Side-chain replacements in an antibody against a DUF1805 protein

The target was a DUF1805 domain-containing protein from a Micrarchaeota archaeon: MREQERRFIEEVLGRVLMINIGNLPMFIYKSTKRPGYIVSYYLDISASDKVGDVAAVCGAVRSKEEFLRAKLIAVTSWAEKIGLKSGMQVKRAIKILEEYK

The starting binder was an antibody Fv: VH: DVQLQESGPSLVKPSQTLSLTCSVTGDSINIGDWSWIRKFPGNRLEYMGYVLINGKPYYNPSLKSRISITRDTSKNQYYLDLNSVTTEDTATYYCANVPLTYWGQGTLVTVSA VL: DIVLTQSPATLSVTPGNSVSLSCRASQSIDNDLHWYQQKSHESPRLLIKFASTRDSGIPSRFSGSGSGTDFTLSINSVETEDFGMYFCQQDRSTIDTFGGGTKLEIK

The two are predicted to dock like this:
């Protein structure tokens, strides 16, 4: 139980992509089962919404751990239907993305 | 290196507005999310609220309409306004980023007549 | 509103001995529980994130355990520099909350 939750965090951190795209790193998490993704800072949420994506964006962060502790700035209407919302912790949003049906 | 520094009055009279400034260096405030925390006499911490990169604030319900967190990106500063203070608002006030990895040094504000 | 209850309020220990500090949440917060140390005249410092992961540079004598509602910070062989306040903090809800703190002091 506690060991499974510790493994989940390690697995999530390993699945967060960090791209040194410029002066500020870009962080991306893509869900493994159902469609969904979360991106730090750079994502145009309106574009993701128009194409029908379950997606969210958070603010600028400088490590994978900061990304998990960040708060969502905005979500697509599709993400809202599965329970993501502005102000939600990224780590919590990732768990919802991996568990929703 | 990101550095945060609180500034403002050390003494405020009851019923007035407590106004504090956080000056941020080493990073731009318009790409981060920023918070205010306070520590009461007796060592209790209270998370007061934060403002997101898009300017949207979130406040501790215990502070309701008394609190305002705003920012001025041209000065790289963000602010706390706490209205209608009482002696119970006496505390050390900290600014910090939302993940709480960078903290200011704190500033003691005393509310007394 | 998620309330974090820390116990004991004060813990007296002789350097070299080990201690455990408790933090209990009023509802499940999964592992969204973090531990901070605050020494006199300093700002809080992150020790443990996600209940059990040490922050960079934190000595191995500090460890965290627990999930859901019951969490423990353990300090093996307390050193004189460890005395001060310890706070748990959760960030699962939109607004973070802190526990009431445990003061670790020399016996």
């Amino acid at each position: 139980m506690r060991e499974q939750e510790r493994r989940f965090i390690e697995e999530v951190l390993g699945r967060v992509l960090m791209i040194n795209i410029g002066n500020l790193p870009m962080f991306i998490y893509k869900s493994t089962k159902r469609p969904g993704y979360i991106v730090s800072y750079y994502l145009d949420i309106s574009a993701s919404d128009k194409v029908g994506d379950v997606a969210a964006v958070c603010g600028a962060v400088r490590s994978k751990e900061e990304f998990l502790r960040a708060k969502l700035i905005a979500v697509t209407s599709w993400a809202e239907k599965i329970g993501l919302k502005s102000g939600m912790q990224v780590k919590r949003a990732i768990k919802i993305l991996e568990e929703y049906k | 290196d990101v550095q945060l520094q609180e500034s403002g009055p050390s003494l405020v009279k009851p019923s007035q507005t407590l106004s504090l400034t956080c000056s941020v260096t080493g990073d731009s405030i318009n790409i981060g999310d920023w918070s205010w925390i306070r520590k009461f006499p007796g060592n209790r911490l209270e998370y007061m609220g934060y403002v997101l990169i898009n300017g949207k604030p979130y406040y501790n319900p215990s502070l309701k309409s008394r609190i305002s967190i705003t920012r001025d990106t041209s000065k790289n500063q963000y602010y706390l306004d706490l209205n209608s203070v009482t002696t119970e608002d006496t505390a050390t006030y900290y600014c910090a980023n939302v993940p709480l990895t960078y903290w200011g040094q704190g500033t003691l504000v005393t509310v007394s007549a | 509103d998620i309330v974090l209850t820390q116990s004991p309020a004060t813990l007296s220990v002789t350097p070299g001995n080990s201690v455990s500090l408790s933090c209990r949440a009023s509802q499940s917060i999964d592992n969204d529980l973090h531990w901070y140390q605050q020494k006199s005249h300093e700002s809080p410092r992150l020790l443990i994130k996600f209940a059990s992961t040490r922050d960079s540079g934190i000595p191995s004598r500090f460890s965290g355990s627990g999930s859901g509602t019951d969490f423990t910070l353990s300090i093996n062989s307390v050193e004189t520099e460890d005395f001060g306040m310890y706070f748990c903090q959760q960030d699962r809800s939109t607004i973070d909350t802190f526990g009431g703190g445990t003061k670790l002091e020399i016996k």

In the starting model, target Arg69 and Lys71 lay at the center of the site, met by both CDR3 loops. VH reached across to target Tyr41, Ala60 and Ile73, while VL covered a charged helical surface that included target Glu5, Glu65 and Lys91. Below, antibody residues carry VH or VL, and all others belong to the target. Numbering is sequential along each chain.

All structures and outcomes here were calculated, and none was measured. Each step made replacements in the parent, meaning the best design up to that point.

The first step combined VH Val98Gln, VL His34Asp and VL Lys49His. The original side chains rested against Lys71, Arg69 and Glu65, respectively. The variant came out far behind in the prediction and was dropped. It could not be placed reliably on the target, so no contacts were available to explain the result.

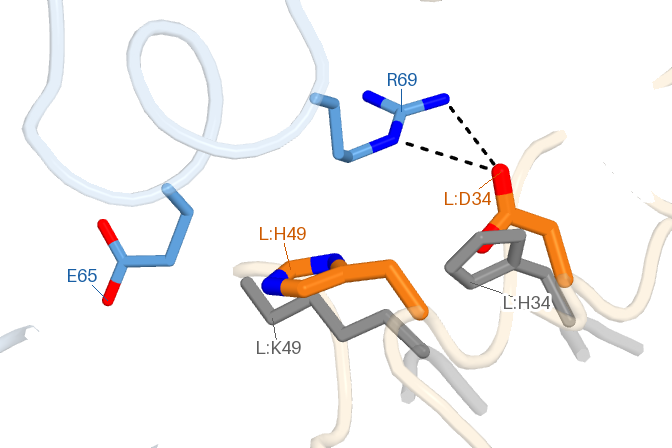
VL Lys49His and VL His34Asp near Glu65 and Arg69, with old side chains gray, new ones orange and target residues blue. Only one of the repeated predictions is pictured each time, with dashes for its possible hydrogen bonds; the text counts only contacts that most of the models share.

Next came VH Tyr50Gln, at a CDR-H2 ring lying against Lys71, with VL Lys49Arg, at the framework position touching Glu65. The pair was predicted to weaken binding, and the parent stayed. The arginine formed a salt bridge with Glu65, but the glutamine only grazed Lys71, and VH Ile31 lost its hold on Ala60. The lost packing may have outweighed the new charge pair.

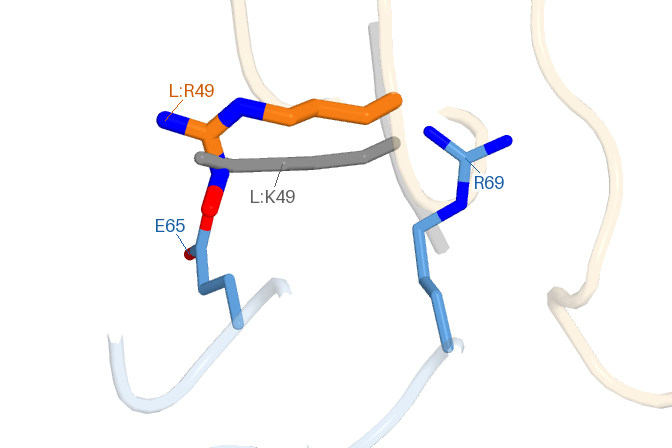
VL Lys49Arg beside target Glu65 and Arg69.

VH Pro99Val was tried alone. This CDR-H3 proline sat against Glu66, and its backbone hydrogen-bonded to Arg69. The calculation favored the replacement, and the variant became the parent. Valine kept both interactions and also packed against Arg69. Its branched side chain probably covered the arginine's hydrocarbon stem better, although contacts elsewhere shifted too.

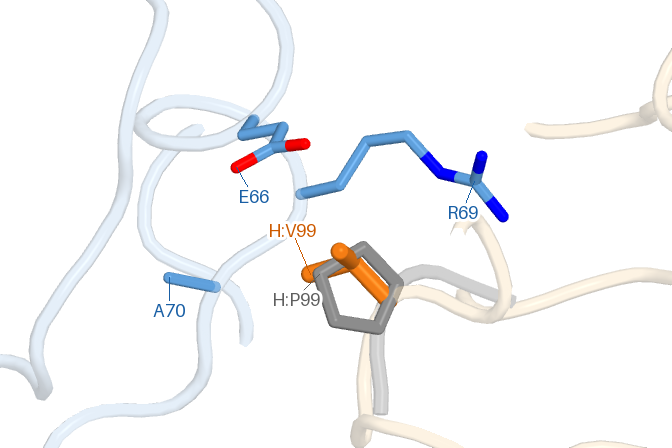
VH Pro99Val with target Glu66, Arg69 and Ala70.

The following step joined VH Tyr50Leu to VL Asp30Gly and VL Asp32Leu in CDR-L1. The tyrosine touched Lys71, VL Asp30 lay near the like-charged Glu5, and VL Asp32 made a hydrogen bond to Gln89 and a salt bridge to Lys91. This design was inferior by the score and was set aside. VH Leu50 and VL Gly30 found no lasting partner, while VL Leu32 lay against Gln89 and Lys91 without being able to bond to them. Relieving a charge repulsion apparently did not repay the lost ring and polar bonds.

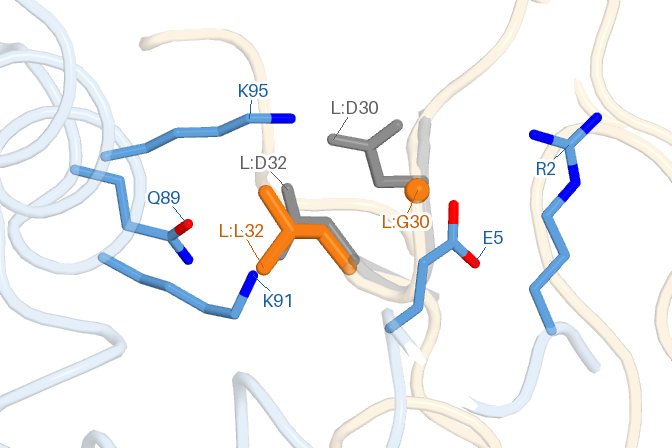
VL Asp32Leu and VL Asp30Gly with target Arg2, Glu5, Gln89, Lys91 and Lys95.

VH Val98Tyr then enlarged a CDR-H3 residue that leaned on Lys71. It was predicted to be very damaging, leaving the parent unchanged. The tyrosine both touched and hydrogen-bonded to Lys71, but VH Tyr50 came away from that lysine, VH Asn54 from Ile73, and VH Tyr58 lost its bond to the Gly87 backbone. With these neighbors, the large ring seems to have displaced CDR-H2.

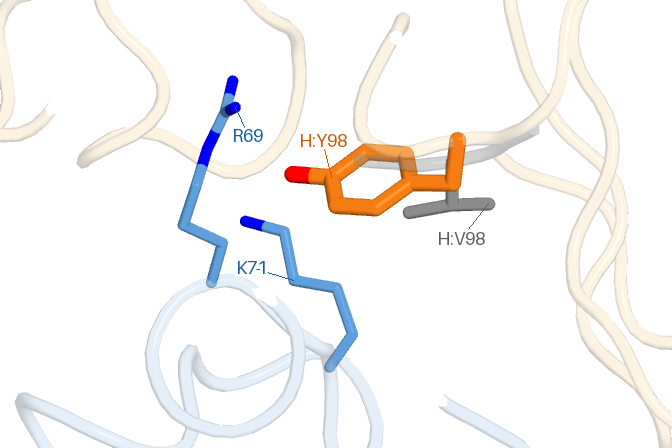
VH Val98Tyr near target Arg69 and Lys71.

Another step brought together VH Ile31Val, VL His34Thr and VL Thr94Val. The isoleucine contacted Tyr41 and Ala60, the histidine lay against Arg69 and hydrogen-bonded to it, and the threonine only brushed Lys71 and Gly87. The calculation disfavored the set, so it was not kept. VH Val31 touched Leu24 and Ala60, and VL Val94 remained peripheral. VL Thr34 scarcely reached Arg69, which also lost its bond from VL Gln89. A looser pocket around that arginine was a plausible cause.

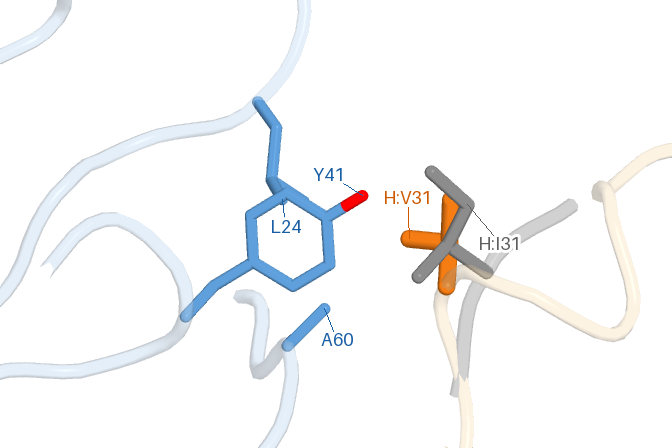
VH Ile31Val among target Leu24, Tyr41 and Ala60.

VH Val99Ala, VL Asp32Ala and VL Thr94Asp followed. In the parent, the valine covered Glu66 and Arg69, the aspartate bonded to Gln89 and Lys91, and the threonine skimmed Lys71 and Gly87. Together they were predicted to weaken binding greatly and were discarded. VL Asp94 gained a salt bridge to Lys85 and a backbone bond to Lys71. However, VH Ala99 kept only its backbone bond to Arg69, and VL Ala32 hardly met Lys91. Trimming these engaged side chains probably cost more than the edge contacts returned.

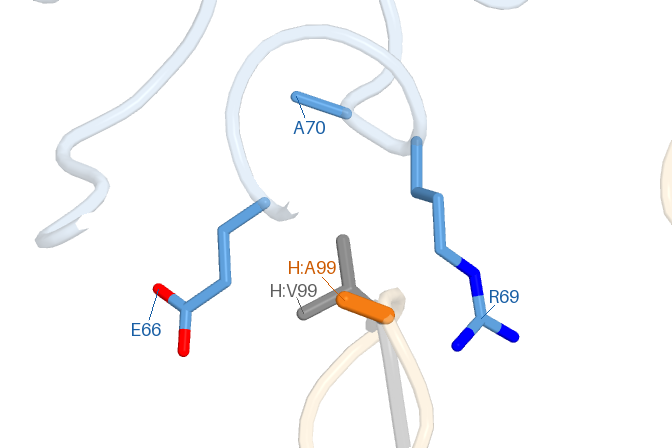
VH Val99Ala with target Glu66, Arg69 and Ala70.

The single replacement VH Asp33Ala altered a CDR-H1 residue in only glancing contact with Gly59. It came out far behind the parent in the prediction and was dropped. Alanine made no persistent contact, and across the interface VL Asp91 and VL Arg92 lost backbone bonds to the target. The local contacts did not explain so large an effect, though the aspartate may have helped hold the loops in shape.

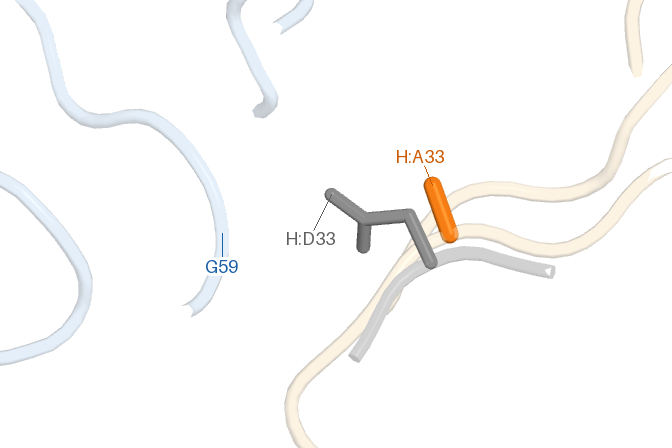
VH Asp33Ala beside target Gly59.

VH Tyr58His was then paired with VL Asp32Ser. The CDR-H2 tyrosine lay over Ser86 and Gly87 and bonded to the latter's backbone, while the aspartate held Gln89 and Lys91. The pair was predicted to be advantageous, and both were carried forward. Histidine preserved the packing and hydrogen-bonded to Ser86, and serine hydrogen-bonded to both Gln89 and Lys91. Neither can be credited alone, but the salt bridge appeared dispensable when a small polar group maintained the bonding, as leucine and alanine could not.

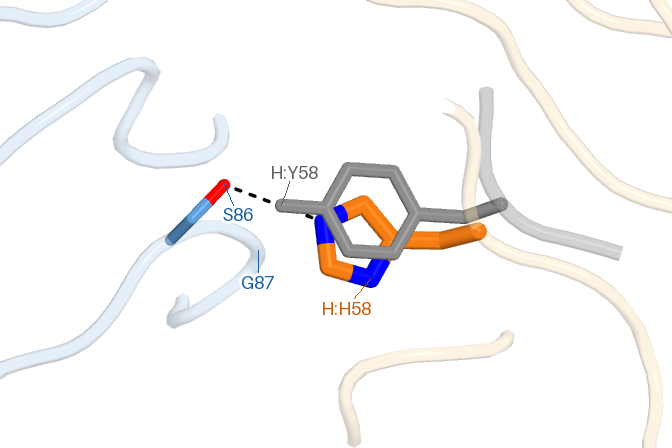
VH Tyr58His with target Ser86 and Gly87.

On this parent, VL Lys49Arg was combined with VL Phe50Asn. The lysine touched Glu65, and the CDR-L2 phenylalanine spread over Glu65, Leu68, Arg69 and Lys91. The result was inferior by the score, so the parent remained. Arginine again formed a salt bridge with Glu65, but asparagine made only faint contact with Glu65 and Arg69. A small amide was probably a poor substitute for a broad nonpolar face against this helix.

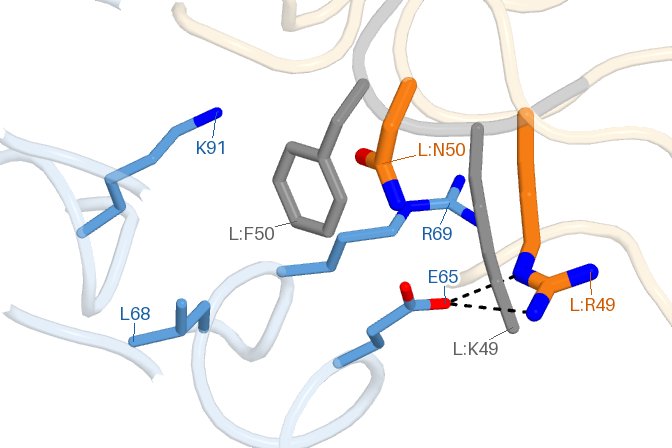
VL Phe50Asn and VL Lys49Arg with target Glu65, Leu68, Arg69 and Lys91.

VH Asp33Met and VL Asn31Gly changed two lightly engaged residues, the former near Gly59 and Ile73 and the latter near Glu5, Ile9 and Lys91. They were disfavored by the calculation and left out. Methionine settled against Gly59, and the new glycine's backbone bonded to Glu5. These gains did not account for the outcome, which was consistent with a structural role for VH Asp33, although glycine could also have loosened CDR-L1.

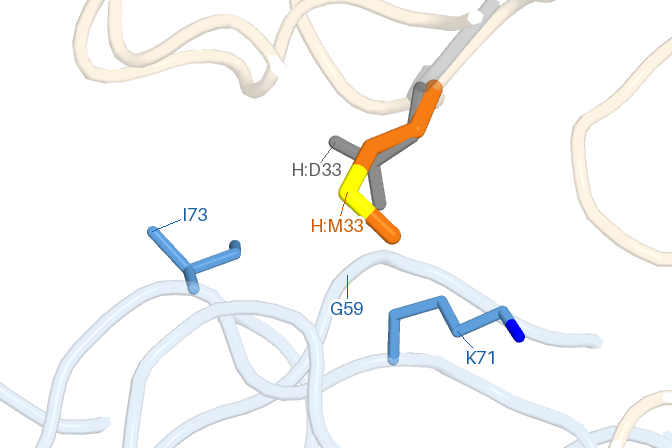
VH Asp33Met near target Gly59, Lys71 and Ile73.

The next step made VL His34Leu and VL Asp91Arg. The histidine hydrogen-bonded to Arg69, and the CDR-L3 aspartate formed a salt bridge with it while also bonding to Gln89 and, through backbone, to Lys71. This combination was predicted to be severely damaging and was not retained. No dependable model of the complex emerged. Presumably, removing polar partners of Arg69 and placing a positive charge beside it made the pocket inhospitable.

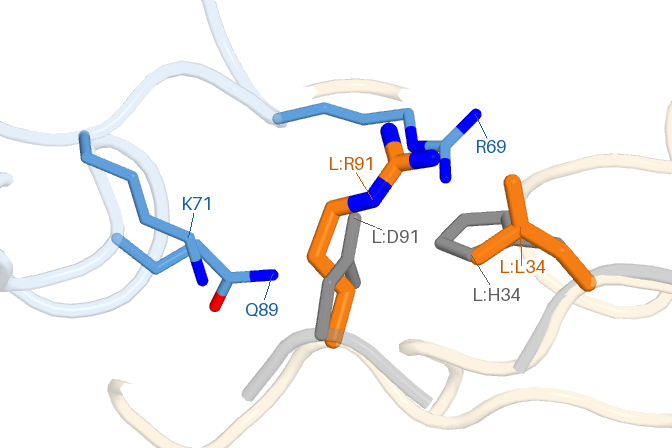
VL Asp91Arg and VL His34Leu, laid onto the parent's pose, with target Arg69, Lys71 and Gln89.

VH Leu52Phe, VH Lys56Met and VH Val98Tyr were introduced together, at residues that contacted Ile73, Ser86 and Lys71, respectively. The variant came out ahead in the prediction and took over as parent. Phenylalanine spanned Gly59, Lys71, Leu72 and Ile73, whereas methionine only brushed Ser86. Tyrosine lay against Gly59, Ala70 and Lys71 and bonded to the Gly59 backbone, and VH Asp33 now bonded to the Ala60 backbone. The same tyrosine had been strongly disfavored alone in an earlier parent, so its effect appeared to depend on its surroundings. The altered CDR-H2 may have let both rings settle over Gly59, where the lack of a side chain leaves room.

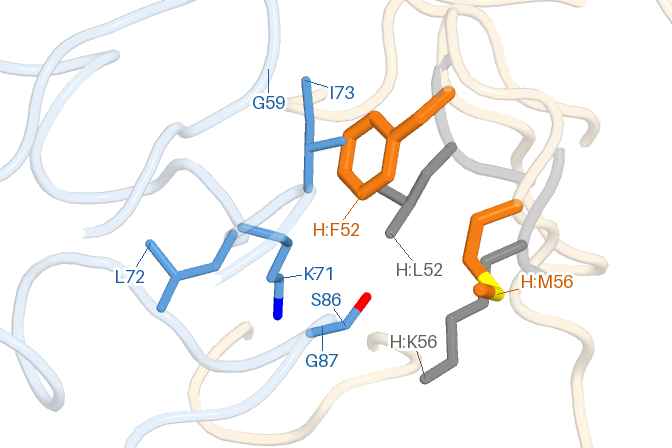
VH Leu52Phe and VH Lys56Met with target Gly59, Lys71, Leu72, Ile73, Ser86 and Gly87.

VL Phe50Ile replaced a ring that by now touched Ile9, Glu65, Leu68 and Arg69. The calculation strongly disfavored it, and the parent stood. Isoleucine reached only Glu65, and VH contacts with Gly59, Ala60 and Lys71 were lost as well. Hydrophobic character alone seemed insufficient here.

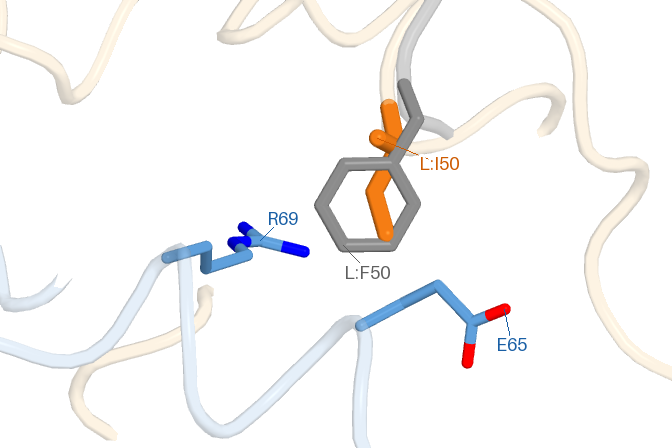
VL Phe50Ile, with the parent laid onto the new pose, beside target Glu65 and Arg69.

VL Phe50Leu put a differently branched side chain in place of the same ring. It was far inferior by the score and was not adopted. Leucine retained Glu65 and Arg69 but missed Ile9 and Leu68, and VL Gln89 lost its bond to Arg69. Taken with asparagine and isoleucine, this suggested that the patch needed the reach and flat shape of an aromatic ring.

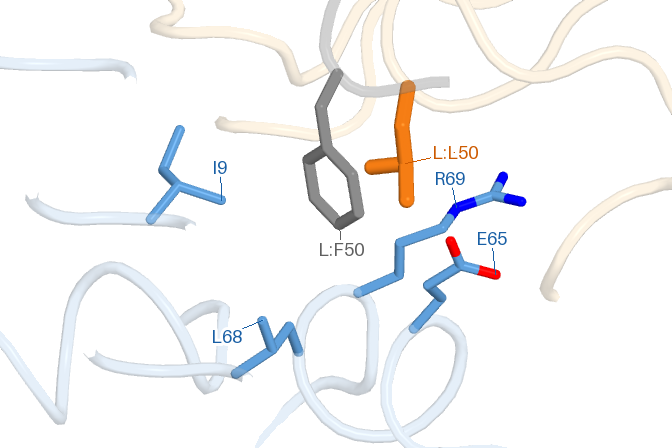
VL Phe50Leu with target Ile9, Glu65, Leu68 and Arg69.

The best design carried VH Leu52Phe, VH Lys56Met, VH Tyr58His, VH Val98Tyr, VH Pro99Val and VL Asp32Ser. It came out far ahead of the starting antibody in the prediction, with a confidently modelled interface.

Its sequence was: VH: DVQLQESGPSLVKPSQTLSLTCSVTGDSINIGDWSWIRKFPGNRLEYMGYVFINGMPHYNPSLKSRISITRDTSKNQYYLDLNSVTTEDTATYYCANYVLTYWGQGTLVTVSA VL: DIVLTQSPATLSVTPGNSVSLSCRASQSIDNSLHWYQQKSHESPRLLIKFASTRDSGIPSRFSGSGSGTDFTLSINSVETEDFGMYFCQQDRSTIDTFGGGTKLEIK

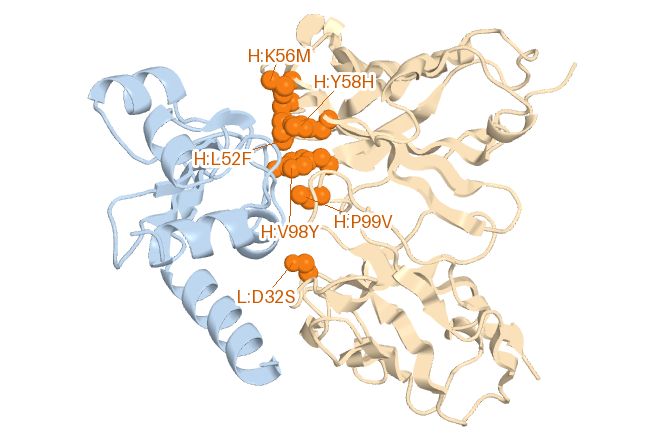
The whole final complex, with the target pale blue, the antibody pale orange and side chains that differ from the start as orange spheres.

The predictions favored a binder that surrounded target Arg69 and Lys71 with both polar partners and close packing. Arg69 was held by acidic VL Asp91, by hydrogen bonds from VL His34, VL Tyr36 and VL Gln89, and by nonpolar cover from VH Val99 and the aromatic VL Phe50. Lys71 paired with VL Asp96 amid the rings of VH Tyr50, VH Phe52 and VH Tyr98, the last favored only alongside an altered CDR-H2. Around this core, the preferred designs had hydrogen-bonding side chains: VL Ser32 for Gln89 and Lys91, VH His58 for Ser86, and VH Asp33 for the Ala60 backbone.

The clearest things to avoid, each tested alone, were an aliphatic residue in place of VL Phe50 and the trimming of VH Asp33. Evidence from combined replacements also weighed against removing the VH Tyr50 ring, replacing VL His34, reversing the charge of VL Asp91 or making VL position 32 nonpolar. New salt bridges at the rim did not rescue any design that gave up central packing.